# Designing a minibinder for a DUF2158 protein

The target is a DUF2158 domain-containing protein from Pseudomonadaceae.

Target sequence: MKYKNGEEVKVGDQVKLGSGDAGMVVGVIDTNSFARDYSAEEWAYLKTGLLILANDSALLHYPELDEDVELIARSV

Starting binder: SNFEPVGDPLPGLSPAELRKIVADLVEEAQKRGMYFASKIAGDGIYMKILRSPSPEAERRFREEVVPRIIAKYQ

Predicted complex (target, then binder):
């Protein structure tokens, strides 16, 4: 799974959403990669995609990357 | 806005139940050749359809499928 700029999506990435809000990638389901407080077992049922925690605490699931989601910074 | 509400807010449901609704919606969407991004914020579920076979399939999903699935949890 890759951003529009061709970089691979990774847990810990800071992203800009289509709304203009910021968020953090907390899960990459395809590679079974999750941030510390997120259980792979709990989210595996979605099969593929990204989990993004927006700065307003909304939790988003994208089964495939939306072009509006852009990498801002890689913190880890 | 690209995310639209999925029915009315669901204040009586736990976060786990909201996730189960999304899971059921994902499963049903796959059967219908539809893909959507979802957002859980507070007591509400929001959906952005990314791909759909037709505008009618999208409308039927939002108007008939969504209410049926939500009703299972109420």
């Amino acid at each position: 799974m890759k951003y529009k700029n061709g970089e691979e999506v990774k847990v810990g990435d800071q992203v800009k959403l289509g709304s203009g809000d910021a968020g953090m990638v907390v899960g990459v389901i395809d590679t079974n990669s999750f941030a510390r407080d997120y259980s792979a077992e709990e989210w595996a049922y979605l099969k593929t995609g990204l989990l993004i925690l927006a700065n307003d605490s909304a939790l988003l699931h994208y089964p495939e990357l939306d072009e509006d989601v852009e990498l801002i910074a890689r913190s880890v | 806005s690209n995310f639209e509400p999925v029915g009315d807010p669901l204040p009586g449901l736990s976060p786990a139940e909201l996730r189960k609704i999304v899971a059921d919606l994902v499963e049903e969407a796959q059967k219908r050749g539809m893909y959507f991004a979802s957002k859980i914020a507070g007591d509400g579920i929001y959906m952005k359809i990314l791909r759909s076979p037709s505008p009618e399939a999208e409308r039927r999903f939002r108007e008939e499928v969504v209410p049926r699935i939500i009703a299972k949890y109420q």

None of these binders has been made or assayed, so every structure and binding effect is a prediction.

## The paired strands and their surroundings

What happens with A41K, on the binder's first strand?

Result: The substitution is predicted to boost binding. Alanine only grazes target A58, whereas lysine lies against A58 and D56 and forms a salt bridge with D56. Reaching that acid probably explains the gain. This variant becomes the parent, the design on which further substitutions are made and judged.

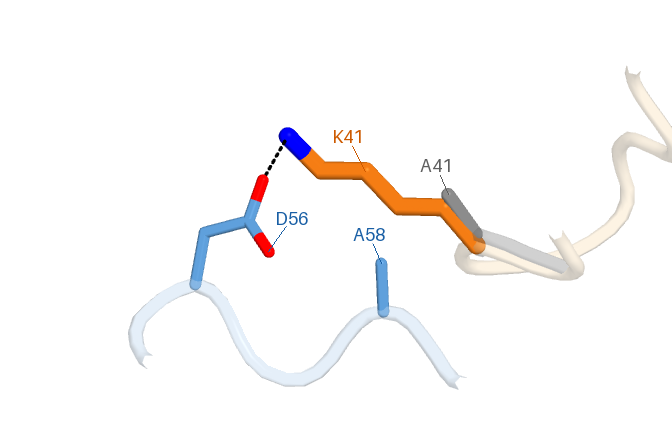
Binder A41K beside target D56 and A58, with the old side chain gray, the new one orange and target residues blue. Throughout, dashed lines are the polar contacts of just the one model drawn; the description keeps to bonds found in a majority of the models.

How does the parent respond to A23G in its first helix plus A37P in its first strand?

Result: The variant comes out behind in the prediction. Glycine gives up alanine's packing against target Y45. Proline still meets target Y62, but binder L50 loses target P63, while binder Y35 gains target E64. Glycine tends to weaken helices and proline strands, so either could be responsible.

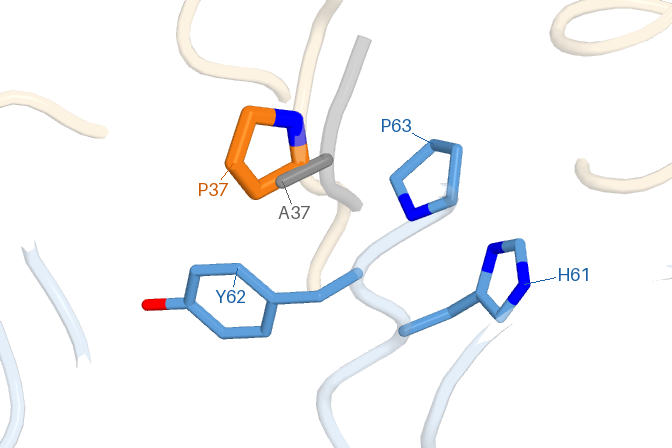
Binder A37P with target H61, Y62 and P63.

What if neighboring strand positions both receive rings, through A37F and S38H?

Result: Predicted binding falls sharply. In the parent, A37 rests against target Y62 and S38 forms a backbone hydrogen bond with target H61. The variant cannot be placed reliably, so crowding at this strand pairing is only a guess.

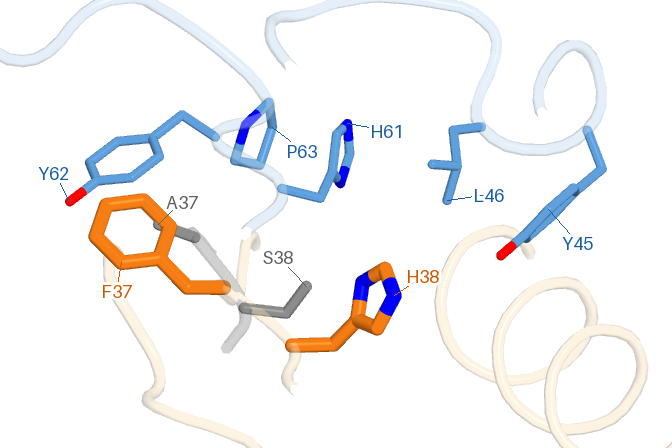
Binder A37F and S38H with target Y45, L46, H61, Y62 and P63.

What does adding a hydroxyl to a binder loop residue, F3Y, do?

Result: It is predicted to diminish binding greatly. Phenylalanine makes a nonpolar contact with target L60, where a polar tip may be unwelcome, but the variant has no dependable bound structure to confirm this.

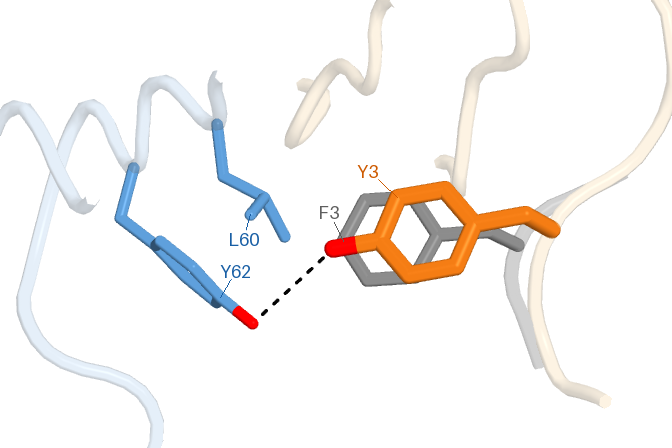
Binder F3Y with target L60 and Y62.

How do K39L and L50H, on the binder's first and second strands, fare together?

Result: They come out far behind in the prediction, with no trustworthy binding arrangement. The parent's K39 lies across target A58 and L60, and its L50 touches target P63 and D66. Which change matters more is unclear.

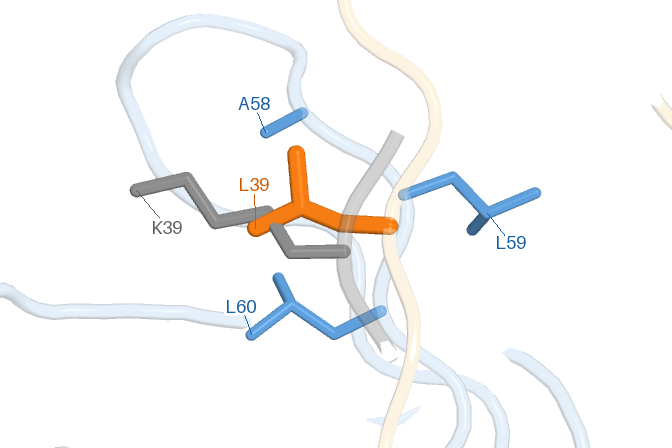
Binder K39L with target A58, L59 and L60.

## The target's acidic loops and nearby contacts

What follows from R51N, which removes a positive charge from the second strand?

Result: Predicted binding is about unchanged, and the parent stays. Arginine's salt bridge to target E64 disappears, and asparagine finds no lasting partner, while binder F3 picks up target Y62. That salt bridge appears dispensable.

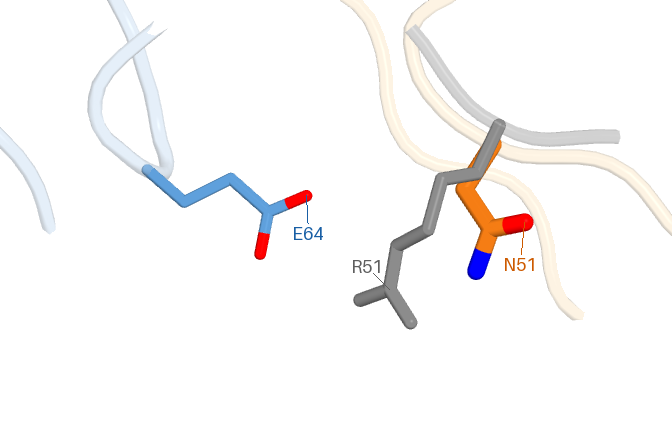
Binder R51N with target E64.

Suppose S38H is paired with K41A, restoring the starting alanine. Where does that land?

Result: The prediction puts it level with the parent, which is kept. Histidine retains the backbone bond to target H61 and adds packing against L46 and H61. Alanine gives up the bridge to target D56, and binder R19 shifts from target E42 and W43 toward Y45. Since lysine helped on its own, histidine plausibly offsets its removal.

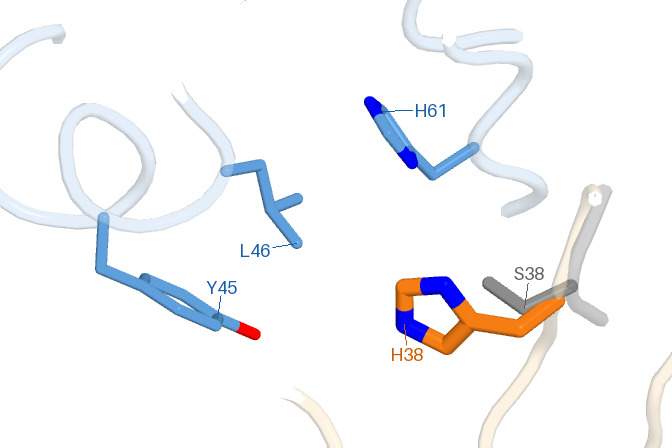
Binder S38H with target Y45, L46 and H61.

What is the effect of reversing a second-strand charge with K48E?

Result: This substitution is predicted to diminish binding. Lysine forms salt bridges with target D66 and D68, while glutamate holds no stable contact. An acid facing other acids is probably repelled.

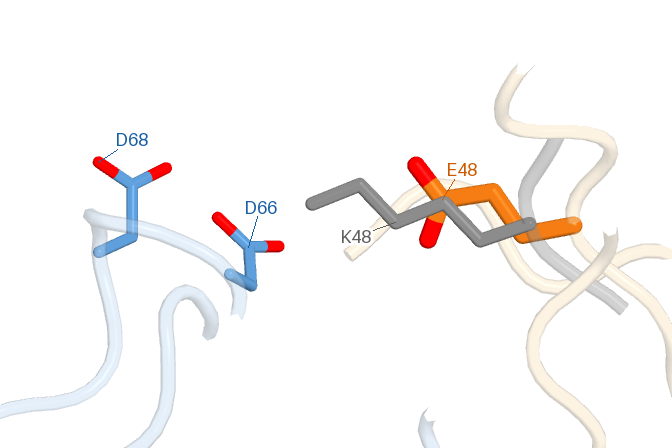
Binder K48E with target D66 and D68.

How does F3Y behave alongside F36M in the first strand?

Result: The pair comes out behind in the prediction. This time tyrosine is placed against target L60 and hydrogen-bonds to Y62, but binder K48 loses its bridge to target D68. Methionine, like phenylalanine before it, merely brushes target H61 and P63. A new hydrogen bond does not guarantee a better design.

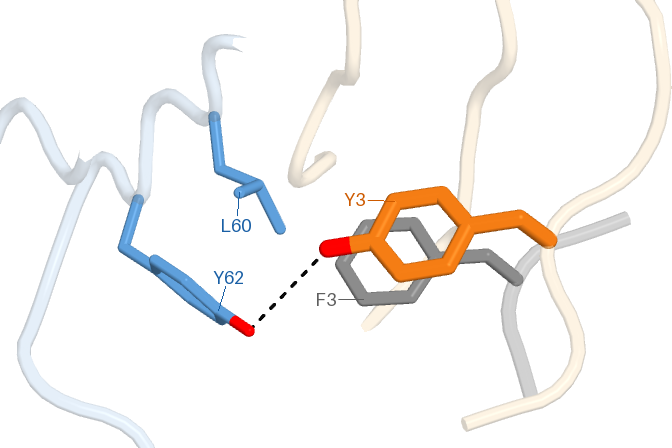
Binder F3Y beside target L60 and Y62.

What about K41R on the first strand together with R51I on the second?

Result: A large drop in binding is predicted, and the binder's placement becomes uncertain. The parent's residues bridge to target D56 and E64, respectively. Because R51N is tolerated, losing the E64 bridge alone seems an unlikely cause.

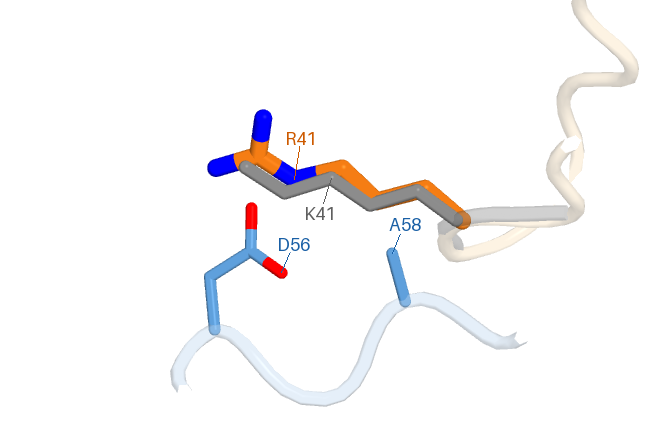
Binder K41R with target D56 and A58.

And if K41R is combined with A37P?

Result: The variant finishes far behind in the prediction. Arginine keeps the bridge to target D56 but lacks lysine's packing against A58. Proline still touches target Y62, yet binder K48 loses its bridge to target D66 and binder L50 leaves target P63. That last loss occurs in both A37P variants, hinting that proline disturbs the neighboring strand, though neither substitution is isolated.

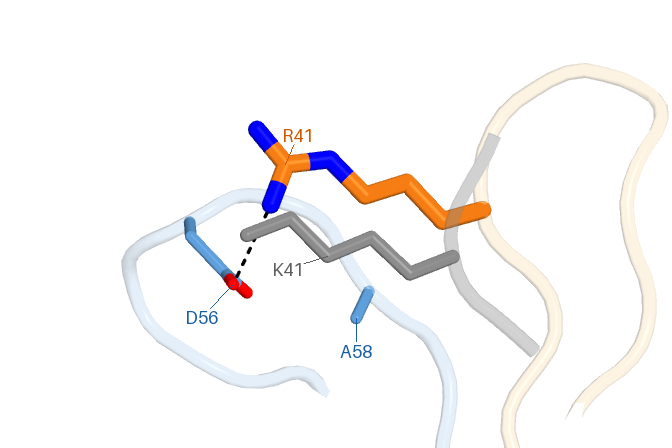
Binder K41R beside target D56 and A58.

## The target's helix and the adjoining strand

What comes of A23F in the binder's first helix with L50R in its second strand?

Result: The prediction barely moves, so neither is adopted. Phenylalanine extends alanine's contact with target Y45 to W43 and L46. Arginine trades leucine's packing against target P63 for a salt bridge with D66. Meanwhile, binder R19 loses its bridge to target E42, and the gains and losses may cancel.

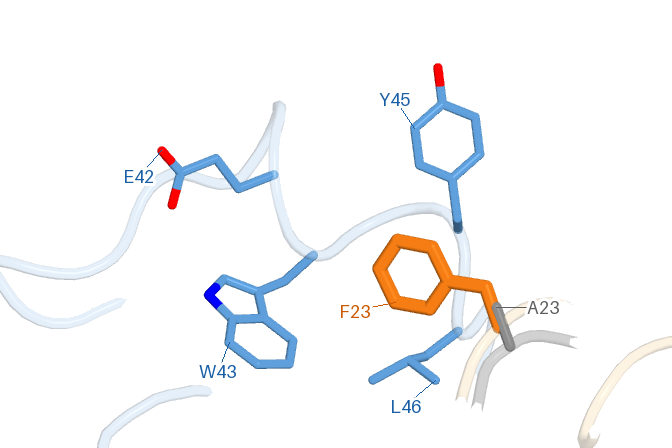
Binder A23F with target E42, W43, Y45 and L46.

Where do the strand substitutions K39Y and R51A leave the design?

Result: They are predicted to diminish binding severely, and no credible complex emerges. The parent's K39 covers target A58 and L60, and its R51 pairs with target E64. With that bridge apparently optional and both K39 replacements faring badly, suspicion falls on position 39, although it is never changed alone.

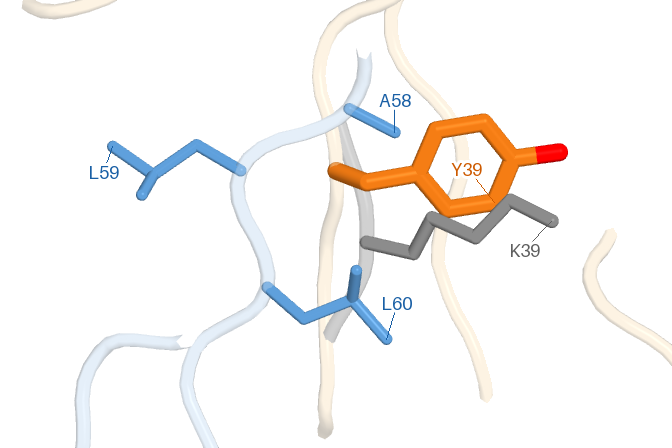
Binder K39Y with target A58, L59 and L60.

How do R19M in the first helix and S52A in a loop affect things?

Result: This variant comes out ahead in the prediction and becomes the parent. Arginine bridges to target E42, touches W43 and makes a backbone hydrogen bond to Y45. Methionine forgoes the salt bridge and nestles among target W43, Y45, L46, L59 and H61, while binder K20 gains packing against Y45. A flexible, nonpolar chain likely suits this largely hydrophobic pocket. Binder position 52 has no persistent contact either way, but an indirect contribution remains possible.

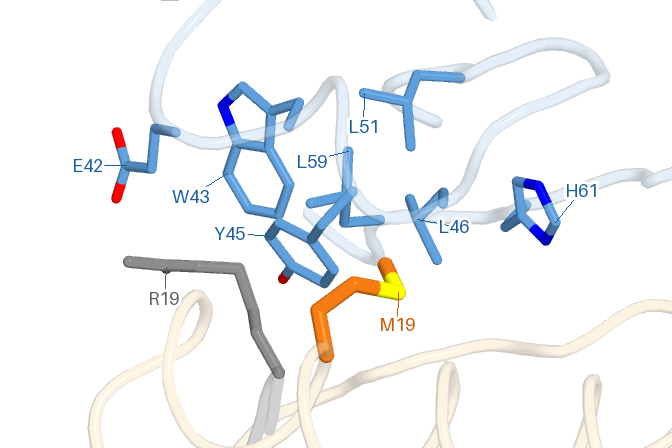
Binder R19M with target E42, W43, Y45, L46, L51, L59 and H61.

What do S38M and K48Q do to this parent's strands?

Result: Binding is predicted to weaken greatly. Methionine preserves serine's backbone bond to target H61 without adding packing, and neutral glutamine loses the bridges to target D66 and D68. Given the K48E outcome, the missing positive charge is a likely contributor.

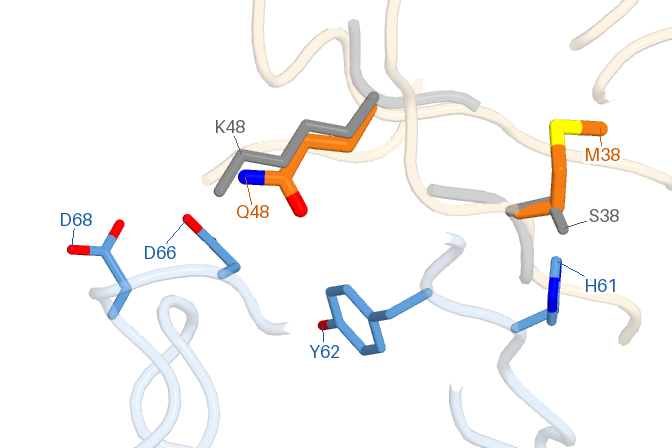
Binder S38M and K48Q with target H61, Y62, D66 and D68.

What happens when L25I in the first helix accompanies S38Y in the first strand?

Result: The pair is predicted to boost binding, and both are kept. Tyrosine maintains the backbone bond to target H61 and lays its ring against H61 and P63. Binder V26 also reaches P63, although binder M19 loses its packing against target Y45. Neither residue at binder position 25 steadily touches the target, so tyrosine is the more obvious explanation, but its effect is not separated from isoleucine's.

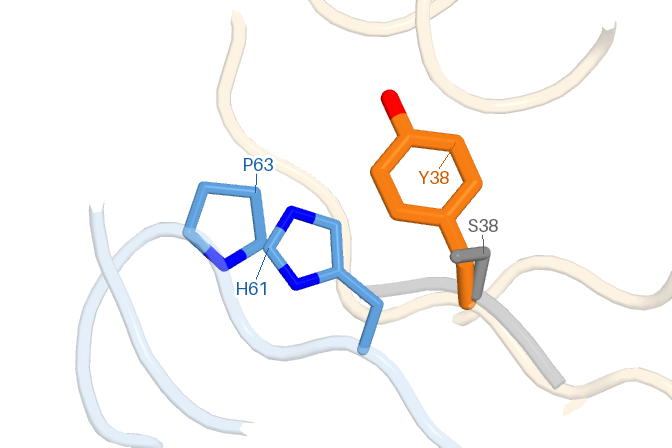
Binder S38Y with target H61 and P63.

## The whole interface

The best design carries R19M, L25I, S38Y, A41K and S52A, and comes out far ahead of the start in the prediction, with a confidently modelled interface.

Final binder: SNFEPVGDPLPGLSPAELMKIVADIVEEAQKRGMYFAYKIKGDGIYMKILRAPSPEAERRFREEVVPRIIAKYQ

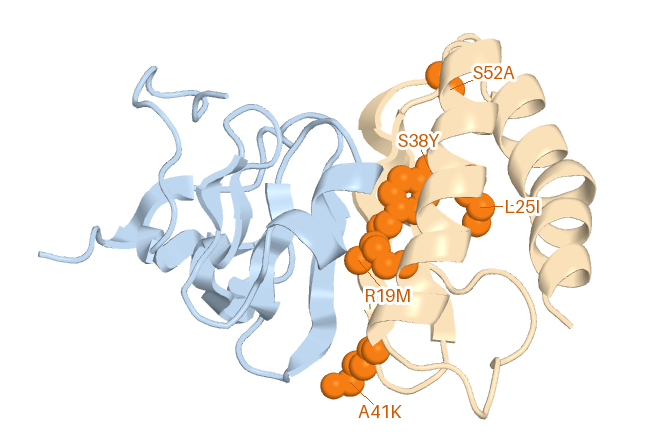
The final complex, with the target pale blue, the binder pale orange and side chains that differ from the start as orange spheres.

The predictions favor a binder strand whose positions 38 and 40 pair, backbone to backbone, with target H61 and L59. A ring at binder position 38 appears useful for extra packing, as does a flexible hydrophobic residue at 19 for the pocket around target W43 and L46. Lysines are favored at 41, facing target D56, and at 48, facing target D66 and D68. The charge at binder position 51 seems optional.

The predictions argue against reversing or removing the binder's charge at 48, and favor phenylalanine over tyrosine at 3. Less certainly, because the evidence comes from paired substitutions, they favor keeping K39 and a small alanine at 37, and avoiding glycine at 23 and arginine at 41.